# Fitting a minibinder to a methyl-accepting transducer domain

The surface covered by the binder is long and helical, with nonpolar side chains interspersed with polar and charged ones. It belongs to a methyl-accepting transducer domain-containing protein from Peribacillus, and the sequence shown may be just one domain. All structures and binding effects here are computed, and none is measured.

Target sequence: MEATFHIYNGHCFRVTNAISKISEQTNLLSLNASIKAARAGESGKGFAVVANEVRSLADGSKEATKIIQAIIQSILSDTEELLKTTNETNQISKDQKNAVSTVSEAMKELEDSVGKYPIRFRSKLLLPMNLFNIHSSLHS

Starting binder, with 64 residues and two helices: SNPDEIAAEIESGGNEFISTVASLLDQLDAATEAGDEEKEEELIEEILEHKDAFSDFLDEKLGL

In silico complex, binder last:
Amino acid sequence: MEATFHIYNGHCFRVTNAISKISEQTNLLSLNASIKAARAGESGKGFAVVANEVRSLADGSKEATKIIQAIIQSILSDTEELLKTTNETNQISKDQKNAVSTVSEAMKELEDSVGKYPIRFRSKLLLPMNLFNIHSSLHS
Amino acid sequence: SNPDEIAAEIESGGNEFISTVASLLDQLDAATEAGDEEKEEELIEEILEHKDAFSDFLDEKLGL
């Protein structure tokens, strides 16, 4: 997951770099049109219209890049938190498996202990606790 | 899910847009020197159509 995430982020930076490059070149077009508008004076109306509209596109493209970069940073932050939570969940899962194993071992020891007694005593050990005085002398 | 394809499409579409507008600006300059006002209006409209088309193209690729 971490390696795949870094590869995806590298590709997303390619998108933002592509937009930034186009935005810069678009801004140069607007500058060229502005210069022609200024040199043409009253005859430069067409160039002024083009300069304003192309500059607006360049500005909008640059703002889109900033939005994408902010989204990428938010995704990076969320992914780091998700990885931390996943690691904690995996540790909890391991602890749960260990706890289940411990209980399973205790149940098996109980079953084995009950099985050491004759069948009539096994039913008494599983029944009311007054069987507690059934005597360790059955061992000796 | 296909950022490399999106980046390549943006580069290709962006380079086409820039090349087209640069060519139209050269034609506009020539039309202005010739005093051909009808051609000037035609070229201005064409540039603005390409600008709008490229703006729509970017919105589509970025999901905006």

Each trial makes its swaps in the running best, initially the starting binder, and is compared with it.

## Trial 1: A7V + I44T

What follows from enlarging one side chain and making another more polar?

Result: The variant is expected to be a stronger binder, and both swaps are kept. Binder V7 rests on target R14 and V15, as alanine did. On the second helix, I44 lay against target G46, whereas T44 only grazes G46 and V50. Binder L48 and L58 gain contacts with target V49 and I19, while binder D4 loses its hydrogen bond to target H11. These mixed changes do not identify the helpful swap.

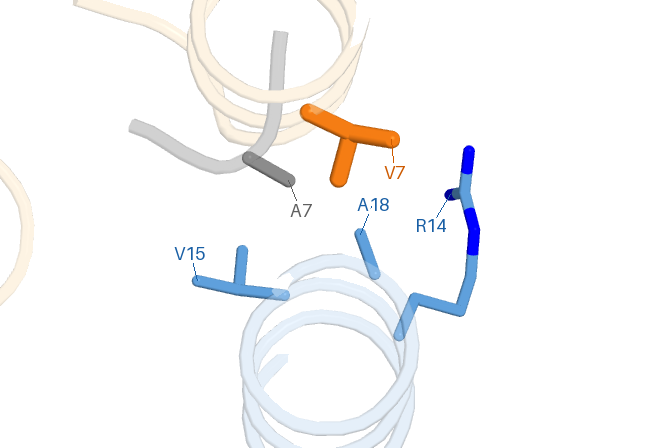
A7V near target R14, V15 and A18, with the old side chain gray, the new one orange and target residues blue. Here and below, any dashes link polar atoms that lie close in one sampled model; the discussion ignores those that don't recur across predictions.

## Trial 2: I18E + D26V

Can the first helix gain an acid at one position and lose one at another?

Result: A far weaker binder is expected, with no reliable placement on the target, so both swaps are dropped. Binder I18 sat against target I22, Q25 and L29, and binder D26 formed a salt bridge with target K36. Glutamate brings charge to a mostly nonpolar patch, and valine cannot pair with lysine. Either could be responsible.

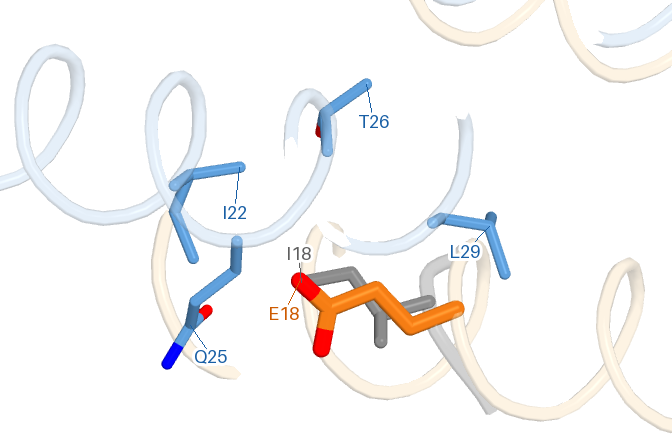
I18E beside target I22, Q25, T26 and L29.

## Trial 3: G14R + F17Y

How do larger side chains fare at two lightly engaged positions?

Result: This pair is expected to make a much weaker binder and is discarded. Binder G14 only skimmed target I22, and binder F17 skimmed target T26 and L57. The variant has no dependable pose. Arginine may need room that glycine did not, but this trial cannot separate the swaps.

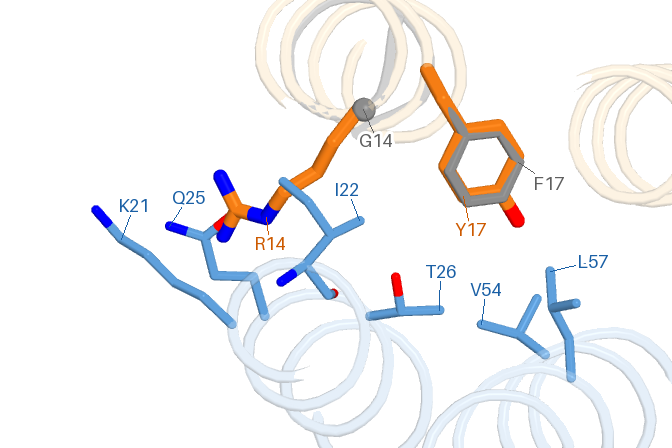
G14R + F17Y laid onto the earlier design's pose, near target I22, Q25, T26 and L57.

## Trial 4: E40K + L62I

What do a charge reversal and a shifted branch do on the second helix?

Result: A stronger binder is expected, and both swaps join the running best. Binder E40 hardly reached target S43, but K40 hydrogen bonds to its backbone, plausibly because lysine can donate a hydrogen bond where glutamate cannot. Binder I62 keeps leucine's contact with target I19 and gives up the one with I68.

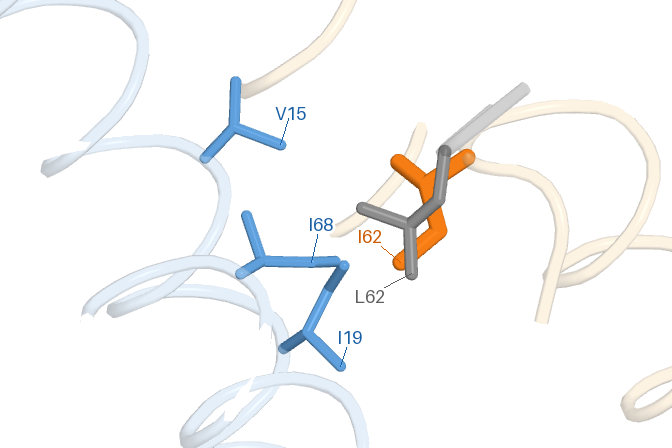
L62I beside target V15, I19 and I68.

## Trial 5: L28R + S55M

What happens with a long side chain added to each helix, one charged and one nonpolar?

Result: The design is expected to be a far weaker binder, and neither swap stays. Binder L28 lay against target F47, while binder S55 just brushed target L57. With no trustworthy pose, the cause is uncertain. Arginine may suit this nonpolar spot poorly, or methionine may crowd the interface.

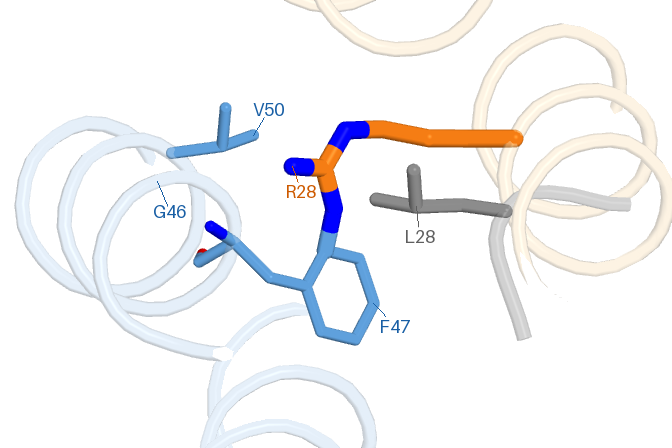
L28R near target G46, F47 and V50.

## Trial 6: V7A

What does returning position 7 to alanine do?

Result: The variant is expected to be about as strong a binder, so V7 stays. Both side chains meet target R14 and V15, and alanine restores nearby contacts with target Y8, H11 and A18. This suggests that the gain in trial 1 owes more to I44T, though the contacts do not show why.

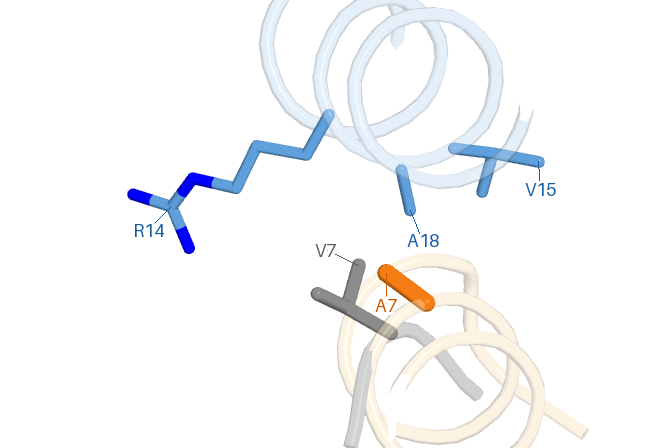
V7A beside target R14, V15 and A18.

## Trial 7: D4H + F54V

How does the design respond to replacing an acid and shrinking an aromatic residue?

Result: These swaps are expected to yield a much weaker binder and are set aside. Binder D4 had a salt bridge with target R14, which histidine scarcely reaches. Binder F54 leaned on target I22, while the shorter valine loses that contact and only grazes target L57. Both ionic pairing and nonpolar contact disappear, so either loss could matter.

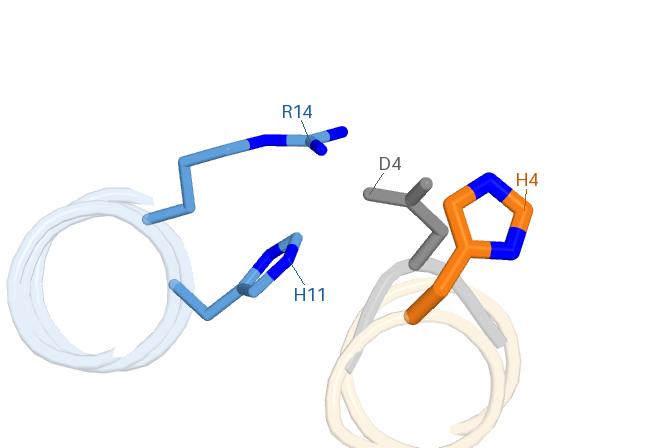
D4H near target H11 and R14.

## Trial 8: L25F

What does an aromatic ring do at position 25?

Result: The variant is expected to be a stronger binder and becomes the running best. Leucine rested on target F47 alone, but phenylalanine nestles among target L29, A33, F47, V50, A51 and V54. Binder T44 and L48 also settle against target V50, although binder F17 and I18 give up some contact. The broad ring probably fills a hydrophobic pocket that leucine left partly empty.

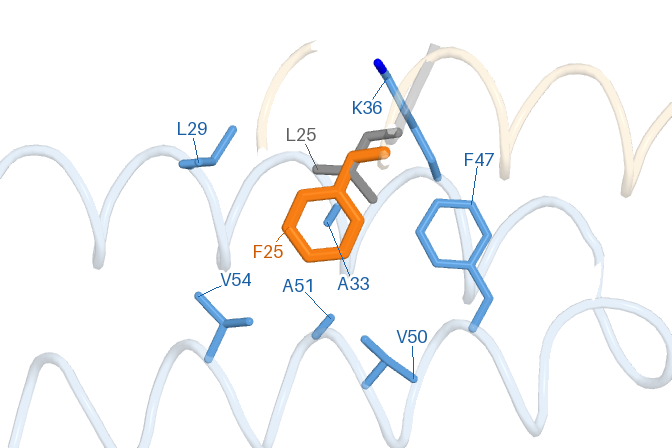
L25F among target L29, A33, F47, V50, A51 and V54.

## Trial 9: I62L

What comes of restoring leucine at position 62?

Result: Expected binding strength is essentially unchanged, and I62 remains. Leucine keeps target I19 and regains I68, to no evident benefit. Since either branched side chain serves, E40K is the likelier source of the gain in trial 4.

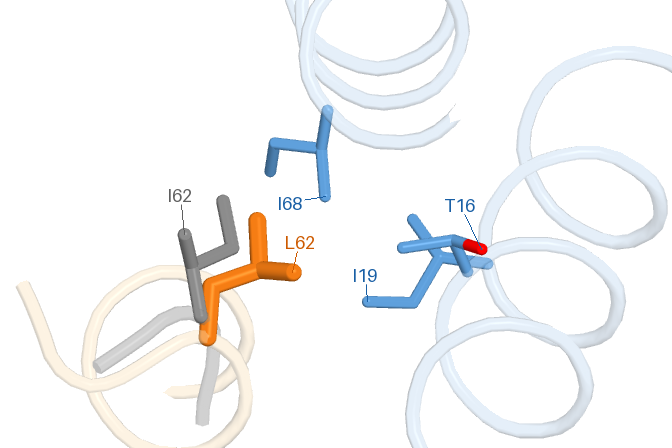
I62L near target T16, I19 and I68.

## Trial 10: F25I

How does isoleucine compare with the ring at position 25?

Result: A weaker binder is expected, so F25 is retained. Isoleucine meets target K36 and V50 but loses L29, A33, F47, A51 and V54. The salt bridge to target K36 also passes from binder D26 to D29. With leucine and isoleucine both trailing phenylalanine, the pocket appears to reward size and shape as well as hydrophobicity.

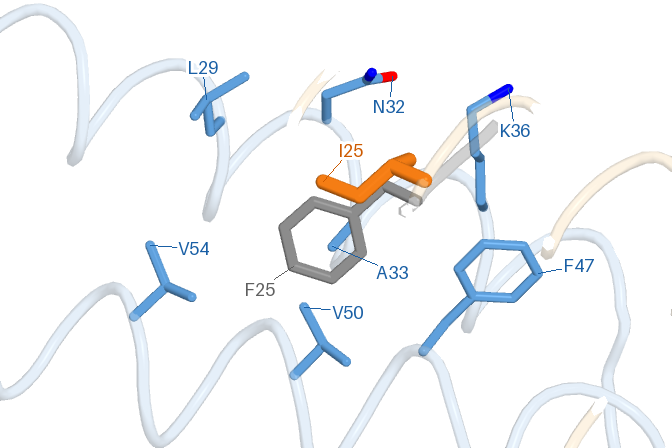
F25I among target L29, A33, K36, F47, V50 and V54.

## Trial 11: F17Y

What does an added hydroxyl do by itself at position 17?

Result: This design is expected to be a comparable binder, and F17 stays. Both rings lightly brush target T26 and L57, and tyrosine also skims target V54. Such loose contact probably leaves room for the hydroxyl. That points to G14R as the problem in trial 3, although the running best has since changed.

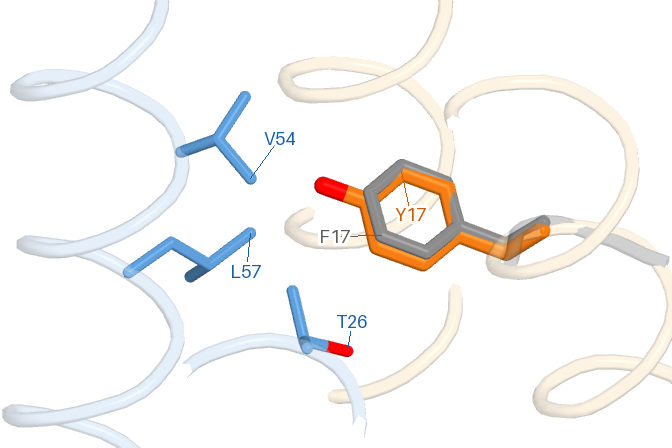
F17Y beside target T26, V54 and L57.

## Trial 12: D4W

What if a large aromatic residue replaces the acid at position 4?

Result: The variant is expected to be neither a stronger nor a weaker binder, so D4 is kept. Tryptophan lies against target R14 in place of aspartate's salt bridge. The bridge seems replaceable, which casts suspicion on F54V in trial 7, though histidine is never tested alone.

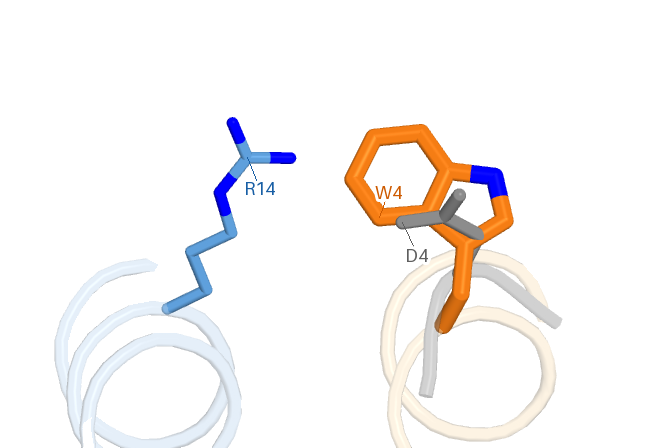
D4W next to target R14.

## Trial 13: K51R

Does the type of positive side chain matter at position 51?

Result: An equally strong binder is expected, more or less, and K51 remains. Lysine lies along target E53 and L57. Arginine keeps L57, adds target V54 and forms a salt bridge with E53, while binder L48 loses target V50. The gains and the loss may offset each other.

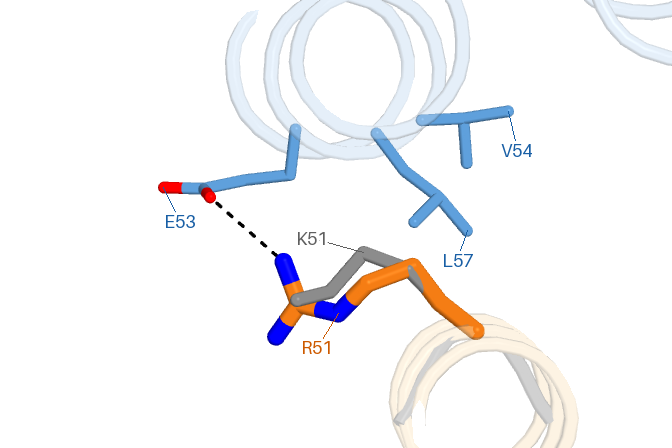
K51R beside target E53, V54 and L57.

## Trial 14: L28F + S55D

What follows from a ring at position 28 and an acid at position 55?

Result: The pair is expected to give a weaker binder and is not kept. Binder F28 still meets target F47, and binder D55 presses on target L57, which serine only brushed. Meanwhile binder F25 loses target V50 and A51. The added ring may unseat F25, or the acid may be unwelcome beside leucine.

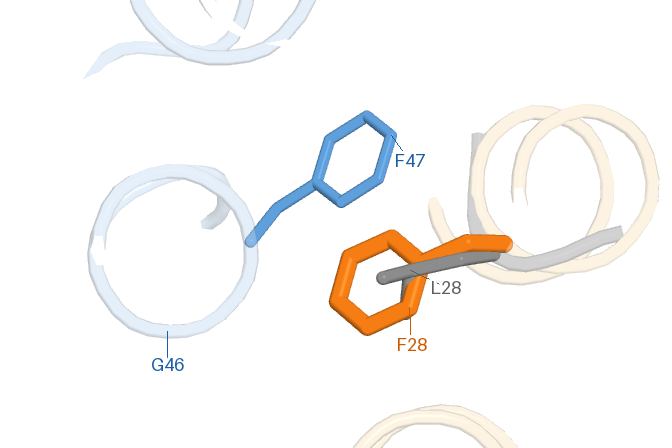
L28F near target G46 and F47.

## Trial 15: P3R

How does arginine fare at the start of the first helix?

Result: Little change in binding strength is expected, so P3 stays. Proline contacts target H11, and arginine reaches both H11 and Y8. Extra contact at this edge seems to add little.

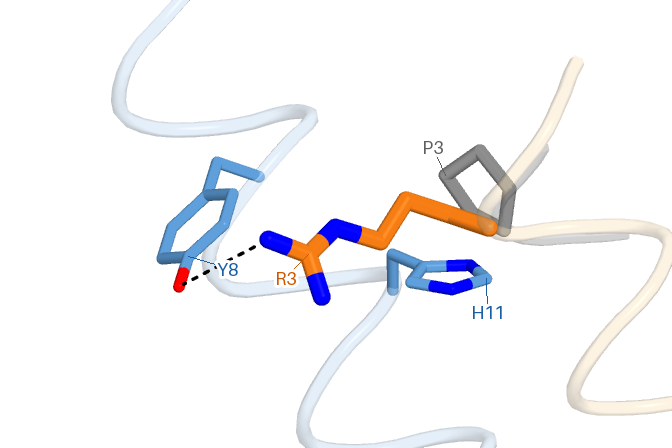
P3R beside target Y8 and H11.

## Trial 16: F25E + K51Q

What happens with an acid at position 25 and a neutral amide at position 51?

Result: The variant is expected to be a far weaker binder, with no credible pose, and is rejected. Binder F25 filled the pocket around target F47, and binder K51 lay along target E53 and L57. Putting charge in a pocket where even isoleucine falls short is the likely cause, though K51Q may contribute.

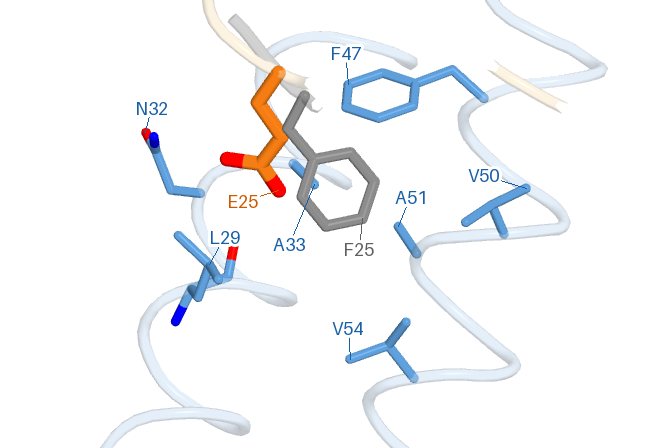
F25E among target L29, A33, F47, V50, A51 and V54.

## Trial 17: P3Q

What about an uncharged polar residue at position 3?

Result: A similarly strong binder is expected, and P3 is retained. Glutamine meets target H11 just as proline does. With arginine also tolerated, this position appears undemanding.

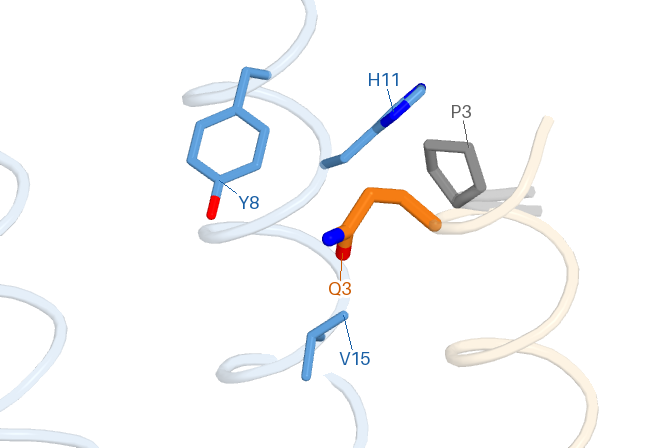
P3Q near target Y8, H11 and V15.

## Trial 18: V7I

What does one more carbon do at position 7?

Result: Expected binding strength holds level, leaving V7 in place. Isoleucine rests on target R14 and V15, like valine and alanine. Size seems to matter little across these nonpolar residues.

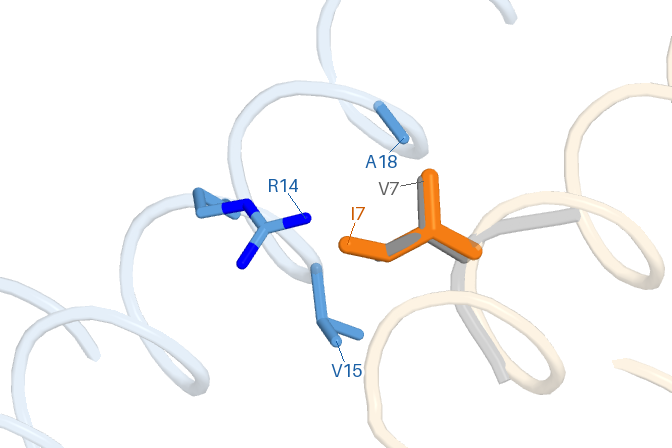
V7I beside target R14, V15 and A18.

## Trial 19: L28M

How does a flexible, unbranched side chain fare at position 28?

Result: The design is expected to be about as strong a binder, so L28 stays. Methionine preserves the contact with target F47, though binder F25 loses target V50. Its leucine-like size and hydrophobicity probably let it stand in.

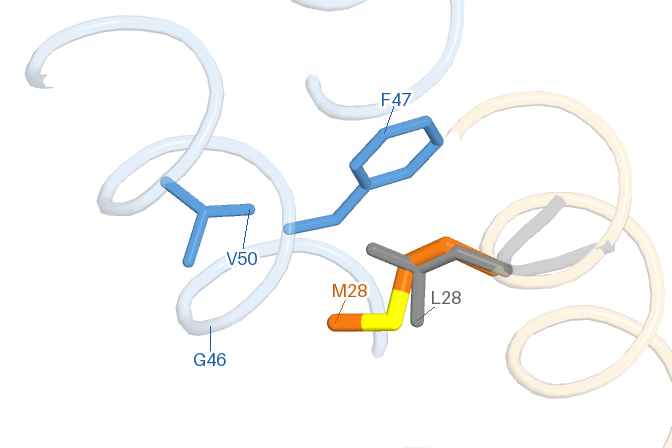
L28M near target G46, F47 and V50.

## The overall best design

The best design comes from trial 8 and carries A7V + L25F + E40K + I44T + L62I. It is expected to be a far stronger binder than the start, and its interface is modelled with confidence.

Final sequence: SNPDEIVAEIESGGNEFISTVASLFDQLDAATEAGDEEKKEELTEEILEHKDAFSDFLDEKIGL

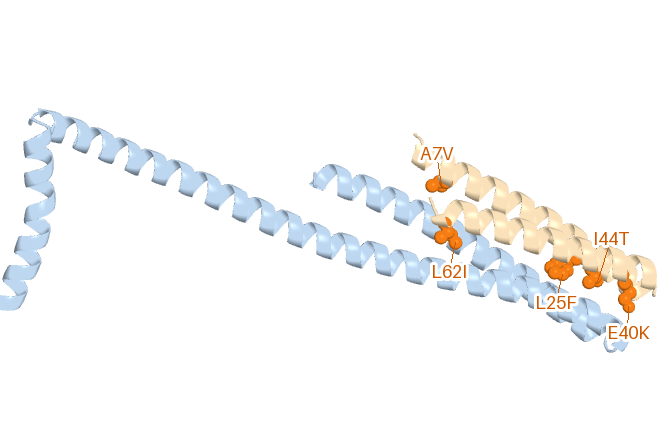
The final complex, with the target pale blue, the binder pale orange and side chains that differ from the start as orange spheres.

## What this target wants from a binder

The predictions most clearly favor phenylalanine at binder position 25, filling the pocket of target L29, A33, F47, V50, A51 and V54. Beside it, leucine or methionine at binder position 28 covers target F47. Less directly, they favor binder K40, hydrogen bonded to the backbone of target S43, and binder T44 against target V50.

Evidence from paired swaps supports keeping binder I18 and F54 against target I22, the small G14 nearby, and D26 paired with target K36. Binder positions 3, 4, 7, 17, 51 and 62 each tolerate alternatives, with no predicted gain.

The predictions argue against smaller aliphatic residues at position 25. More tentatively, they warn against charge at nonpolar positions 18, 25 and 28, bulk at 14 and a short side chain at 54. Both variants that change 28 and 55 together fare worse, so a ring at 28 and replacements for S55 also call for caution.